# Reading the interface between a minibinder and the antitoxin HicB

The surface this binder covers on HicB, an antitoxin from Microcystis, spans strands, loops and a helical face, mixing acidic side chains with aromatic and aliphatic ones. The binder, a 92-residue miniprotein, lays its first two helices across it. All structures and outcomes here are computed predictions, not laboratory measurements.

The target sequence, possibly one domain of the protein: MSTSNKTKLESLEFYLGLKYPITIYPDDDEGYVSEIKDLPGCFTQGETIEETLANIDDARKLWLETAYEYGDHIPLPSTNIMGEVESF

The starting binder: SARRAFKRLLRLAISLHGAPRRDIRRGIEIIVKHAYKFQRRPLSEEELEEIVEGIMRVFDRAKPAKSSEEIRRFMERSEEFQELIEYIMGLR

A model of the two together, with the target as the first chain:
């Protein structure tokens, strides 16, 4: 008995399969910082690029799973400059 | 590590300062669950809720801050925040 919104129009598996751009920045003190800008608050760090990529993938899954569970809006990936131009 | 958890929560507080509470809560849950995953100790849903609410209180008290530096100083000085991070990391 959850409220319906556009988040519930697709399965969790649909969102887990989307390709979200990942941004990684070097951090002199901590190795690397990474974020998914489309998913607010989805960011990590690691000592190596490999560790950082693993951590951001875990954070992505948790972000999507919790947002889906609560019925929150899940933004789609920004895959080009205009993002939604294909619907035109 | 505790230092990593502190920095991730500080970055969240700065990045989402003024954002809807739902977005802030979700970010906190993600960081806590991820830190707990590396601790290898059970975290009940009740413990998770208590930790998340505690961090939410700290973020609420940082809300009047007018700059990233003020947020950093507040969180660095917050004994409640330090205790919550130590609890998440199993350090007490």
């Amino acid at each position: 008995m959850s409220t319906s919104n556009k988040t519930k129009l697709e399965s969790l598996e649909f969102y887990l399969g989307l390709k979200y751009p990942i941004t990684i920045y070097p951090d002199d003190d901590e190795g690397y910082v990474s974020e998914i800008k489309d998913l607010p608050g989805c960011f990590t760090q690691g000592e190596t690029i490999e560790e950082t990529l693993a951590n951001i993938d875990d954070a992505r899954k948790l972000w999507l799973e919790t947002a889906y569970e609560y019925g929150d809006h899940i933004p789609l990936p920004s895959t080009n400059i205009m993002g939604e131009v294909e619907s035109f | 590590s505790a230092r990593r958890a502190f920095k991730r929560l500080l970055r969240l507080a700065i990045s989402l300062h003024g954002a809807p509470r739902r977005d802030i809560r979700r970010g906190i849950e993600i960081i806590v669950k991820h830190a707990y995953k590396f601790q290898r100790r059970p975290l009940s849903e009740e413990e998770l809720e208590e930790i998340v609410e505690g961090i939410m209180r700290v973020f609420d008290r940082a809300k009047p801050a007018k700059s990233s530096e003020e947020i950093r100083r507040f969180m660095e000085r917050s004994e409640e925040f330090q205790e919550l991070i130590e609890y998440i990391m199993g350090l007490r």

Each variant makes one edit to the incumbent, the best binder so far, and is compared with it.

## 1. Arg3Lys

The Arg3Lys variant is predicted to bind about as tightly as the incumbent. Arg3, in the binder's first helix, forms a salt bridge with target Glu30, while lysine finds no lasting partner. Binder Arg26 also loses contact with target Ala67. Neither contact seems essential, and the incumbent stays.

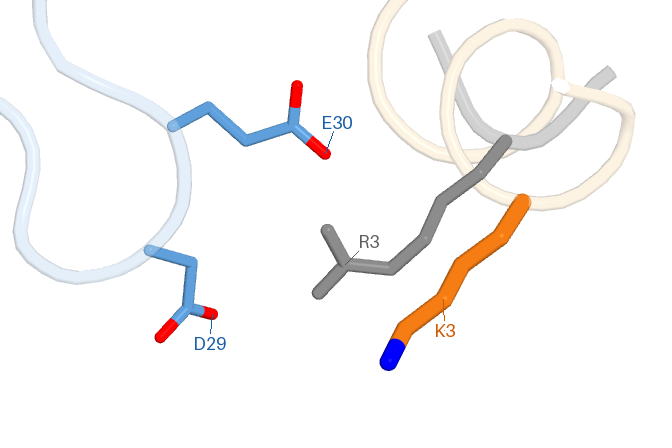
Arg3Lys near target Asp29 and Glu30, with the old side chain gray, the new one orange and target residues blue. Here and below, any dashes link polar atoms that lie close in one sampled model; a bond that most other predictions lack is treated as absent in the text.

## 2. Lys33Asn

For Lys33Asn, the model expects binding to hold. Lys33, in the second helix, rests against target Leu62, which the shorter asparagine only grazes. That packing apparently adds little, and the edit is not kept.

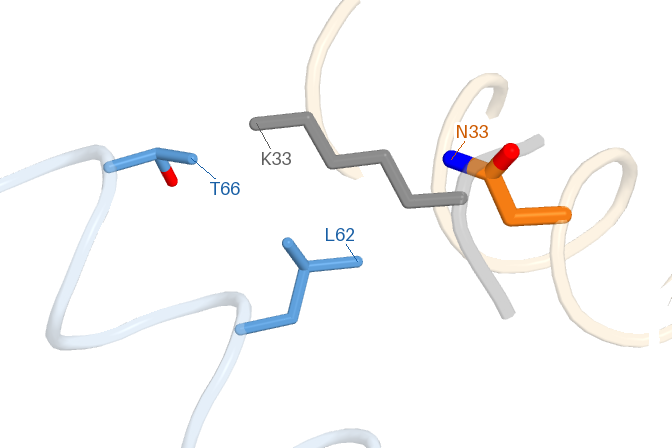
Lys33Asn beside target Leu62 and Thr66.

## 3. Ile30Met

Ile30Met makes predicted binding weaker. Ile30, in the second helix, nestles against target Ala59, Leu62 and Trp63. With methionine, the model cannot place the binder reliably. This hydrophobic patch may prefer a compact, branched side chain to a long, flexible one, and isoleucine stays.

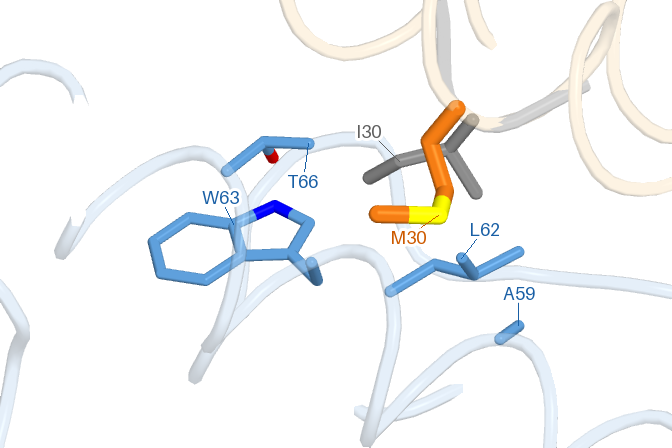
Ile30Met laid onto the incumbent's pose, with target Ala59, Leu62, Trp63 and Thr66.

## 4. Arg3Asp

Binding after Arg3Asp is about unchanged in the prediction. The salt bridge to target Glu30 goes, and aspartate sits near the similarly negative target Asp29. Since even a charge reversal is tolerated, this position probably contributes little in the starting design. Arginine remains.

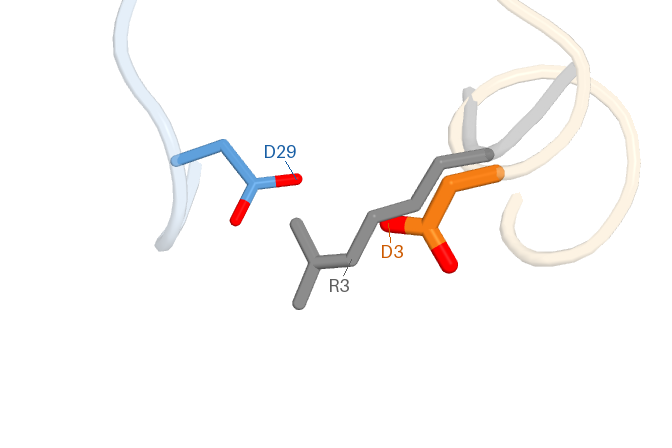
Arg3Asp near target Asp29, with the old binder laid onto the new pose.

## 5. Lys37His

The modelled complex with the Lys37His variant is about as tight as the incumbent's. Lys37, in the second helix, pairs with target Asp58. The variant's pose is uncertain, so contacts cannot explain why a mostly neutral histidine is tolerated. The incumbent stands.

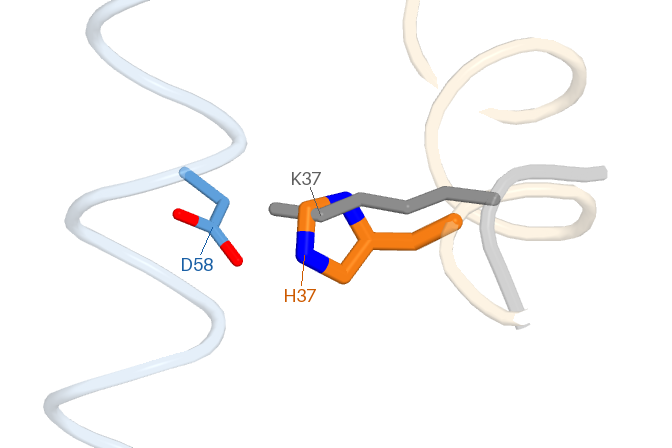
Lys37His laid onto the incumbent's pose, beside target Asp58.

## 6. Gly27His

For Gly27His, the model expects binding to fall. Gly27, in the second helix, just brushes target Gly41, and the histidine variant has no dependable pose. A ring may not fit where the two proteins approach so closely. Glycine stays.

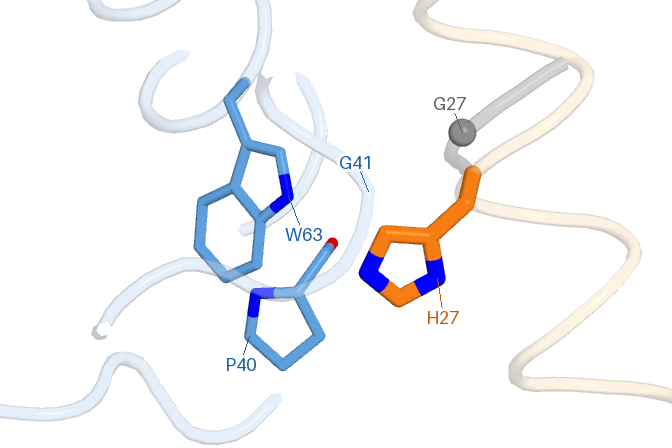
Gly27His with target Pro40, Gly41 and Trp63.

## 7. Lys7Tyr

Lys7Tyr makes computed binding weaker. Lys7, in the first helix, forms a salt bridge with Asp27 in a target loop. The variant's placement is unclear, but neutral tyrosine cannot replace that charge pair, a likely reason for the drop. The edit is discarded.

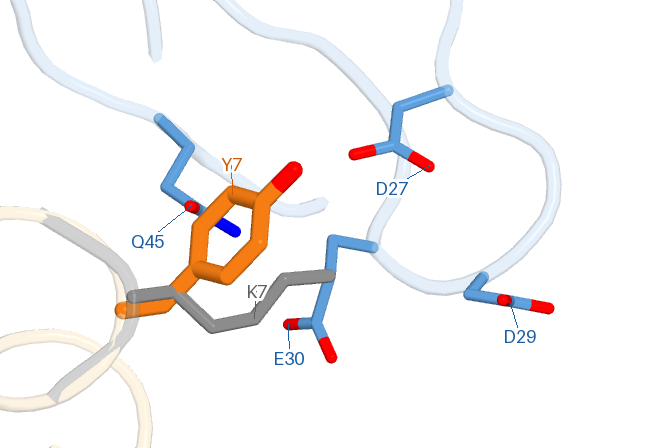
Lys7Tyr laid onto the incumbent's pose, with target Asp27, Asp29, Glu30 and Gln45.

## 8. His34Asn

Predicted binding after His34Asn is essentially unchanged. His34, in the second helix, leans on target Asn55, whereas asparagine only skims that residue and target Thr44. Binder Arg22 also loses its packing against target Asp72. These losses appear inexpensive, and the incumbent remains.

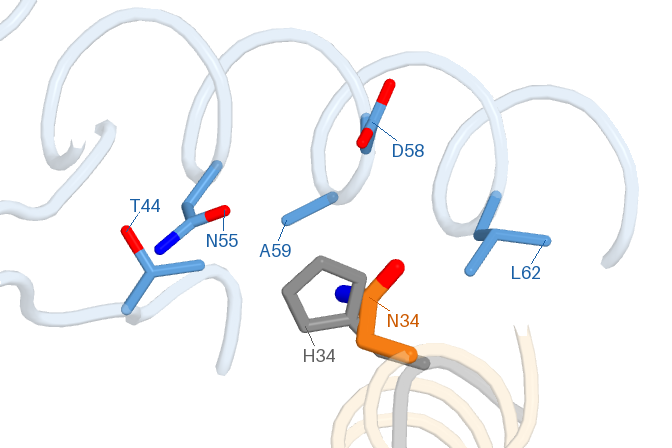
His34Asn among target Thr44, Asn55, Asp58, Ala59 and Leu62.

## 9. Ile55Leu

The Ile55Leu variant is expected to bind about as tightly as the incumbent. At this third-helix position, neither side chain keeps contact with the target, which fits a neutral exchange of similar residues. Binder Arg26 loses target Ala67 without evident cost. The edit is not kept.

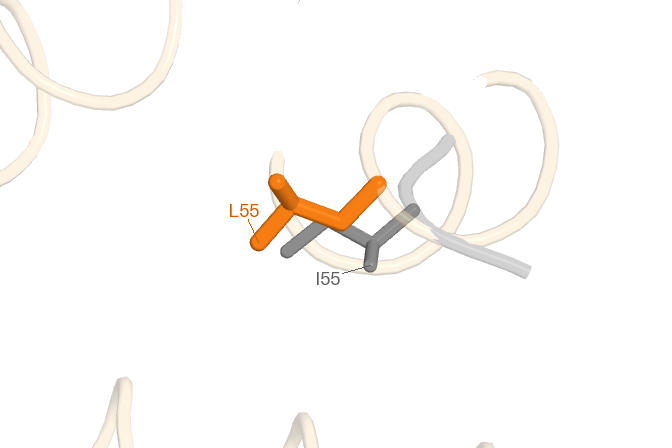
Ile55Leu, with no target residue close enough to draw.

## 10. Arg11Val

For Arg11Val, the model expects binding to fall. Arg11, in the first helix, lies against Val33 and Phe43 on the target's strands. Valine yields no trustworthy pose. Although hydrophobic, it is probably too short to cover the surface that arginine reaches. Arginine stays.

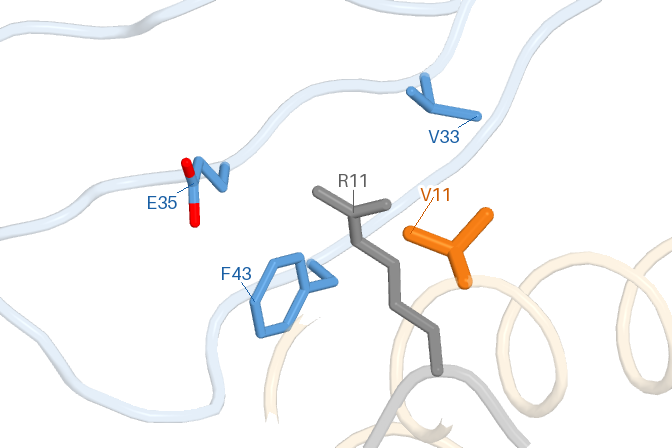
Arg11Val with target Val33, Glu35 and Phe43.

## 11. Arg8Lys

Arg8Lys makes little difference to predicted binding. Both side chains reach from the first helix to rest on target Gln45, suggesting that either long, positive residue serves in this design. The starting binder remains the incumbent.

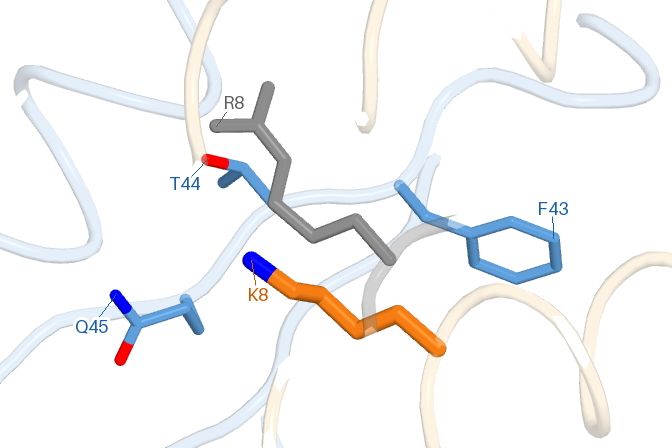
Arg8Lys beside target Phe43, Thr44 and Gln45.

## 12. Glu29Ile

Binding after Glu29Ile is greatly improved in the prediction. Glu29, in the second helix, makes glancing contact with target Thr66 and Tyr70, and isoleucine brushes only Tyr70. Elsewhere, binder Arg8 gains a hydrogen bond to the backbone of target Phe43, and binder Arg11 gains a salt bridge with target Asp27.

The local contact alone seems too light to explain the gain. Removing a negative charge facing an acidic target, and offering a nonpolar group to an aromatic ring, may help the whole binder settle. This variant becomes the incumbent.

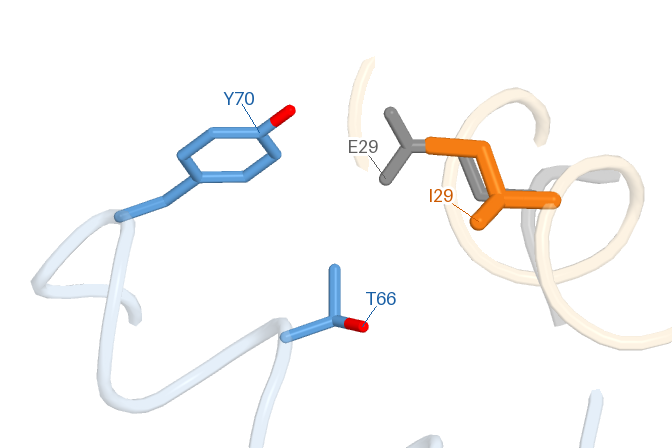
Glu29Ile with target Thr66 and Tyr70.

## 13. Leu16Phe

The Leu16Phe variant is predicted to bind far less tightly than the new incumbent. There, Leu16 in the first helix lightly touches the target loop at Pro40 and Gly41. Phenylalanine leaves the pose unresolved, perhaps because its rigid ring crowds the loop. Leucine stays.

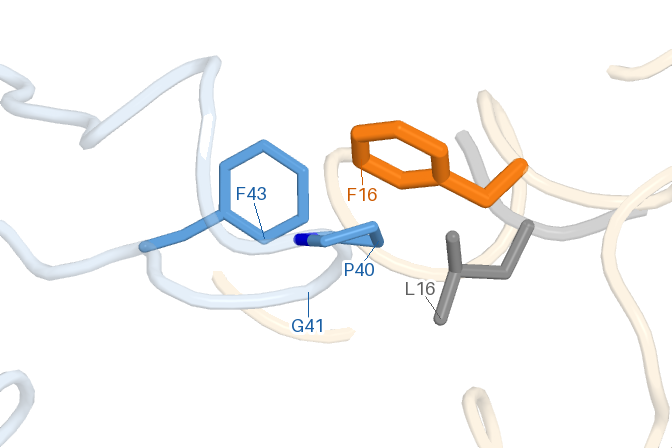
Leu16Phe laid onto the incumbent's pose, with target Pro40, Gly41 and Phe43.

## 14. Phe38Leu

For Phe38Leu, the model expects binding to rise sharply. Phe38, in the second helix, has no stable target contact, while leucine just reaches target Asn55 and Asp58. Binder His34 gains a hydrogen bond to target Asp58, binder Arg8 settles against target Phe43, and binder Arg3 pairs with target Asp29. Binder Arg4 loses a salt bridge with target Glu30.

The benefit looks indirect, with the smaller side chain perhaps letting both helices seat better. The edit joins Glu29Ile in the incumbent.

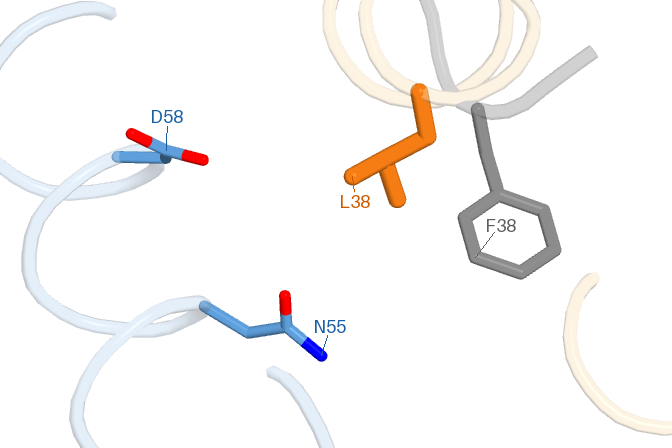
Phe38Leu beside target Asn55 and Asp58.

## 15. Lys7Tyr

On this incumbent, Lys7Tyr makes predicted binding much weaker. Lys7 now bridges both Asp27 and Asp29 of the target, and tyrosine holds no lasting contact. Binder Arg4 also loses a backbone hydrogen bond with target Gln45, and binder Arg26 comes away from target Thr66. Together with variant 7, this suggests that the acidic loop wants a positive partner. Lysine stays.

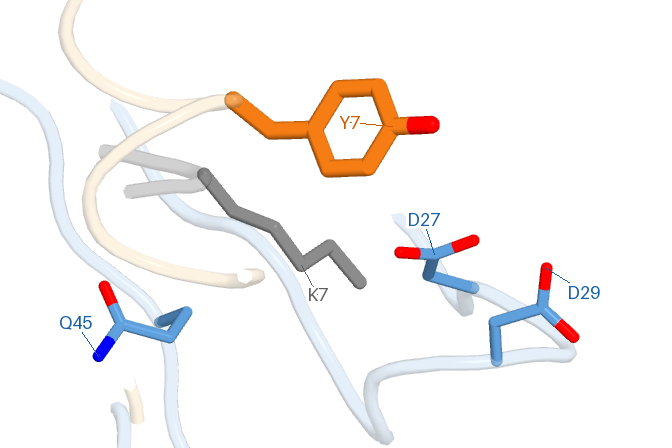
Lys7Tyr with target Asp27, Asp29 and Gln45.

## 16. Arg22Pro

Computed binding after Arg22Pro is greatly reduced. Arg22, in the second helix, forms a salt bridge with target Asp72, while proline finds no partner. Binder Leu12 gains contact with target Gly41, but binder His34 loses its hydrogen bond to target Asp58. The missing charge, proline's constraint on the backbone, or both could be responsible. The edit is discarded.

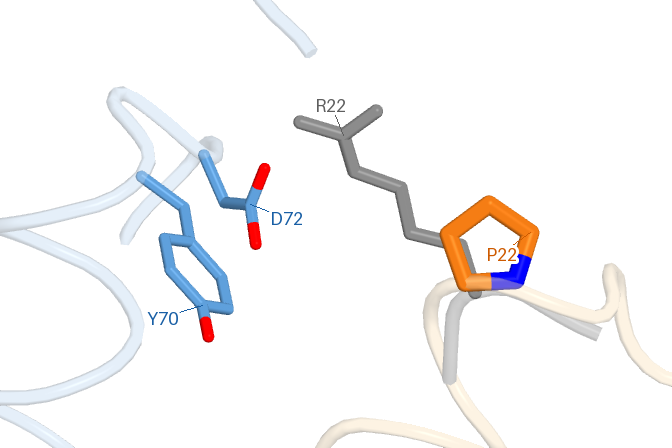
Arg22Pro near target Tyr70 and Asp72.

## What HicB wants from a binder

The best design is Glu29Ile/Phe38Leu, predicted to bind far more tightly than the start, with a confidently modelled interface.

Its sequence: SARRAFKRLLRLAISLHGAPRRDIRRGIIIIVKHAYKLQRRPLSEEELEEIVEGIMRVFDRAKPAKSSEEIRRFMERSEEFQELIEYIMGLR

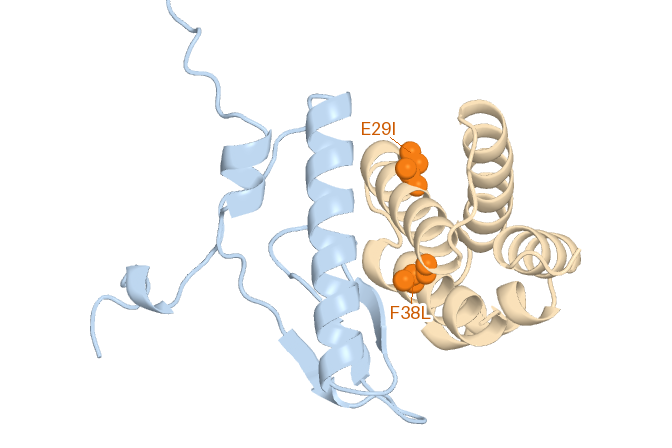
The final complex, with the target pale blue, the binder pale orange and the Glu29Ile/Phe38Leu side chains as orange spheres.

On the binder's first helix, the predictions favor long, positive side chains. Lys7 meets target Asp27 and Asp29, while Arg11 both pairs with target Asp27 and covers target Val33 and Phe43. Binder Arg4, Arg8 and Leu12 add contacts along the target strand from Phe43 to Gln45.

On the second helix, they favor branched hydrophobic residues, with Ile30 against target Leu62 and Trp63 and Ile29 against target Tyr70. Nearby, binder Arg22 and Arg26 pair with target Asp72. Binder positions 3, 8, 33, 34, 37 and 55 tolerate the edits tried, though these are tested only in the starting design.

The predictions argue against glutamate at binder position 29, methionine at 30, and exchanging the positive residues at 7, 11 and 22 for tyrosine, valine and proline respectively. They also favor less bulk where the binder only grazes the target: Leu16, Gly27 and Leu38 each fare better than a ring in the same place.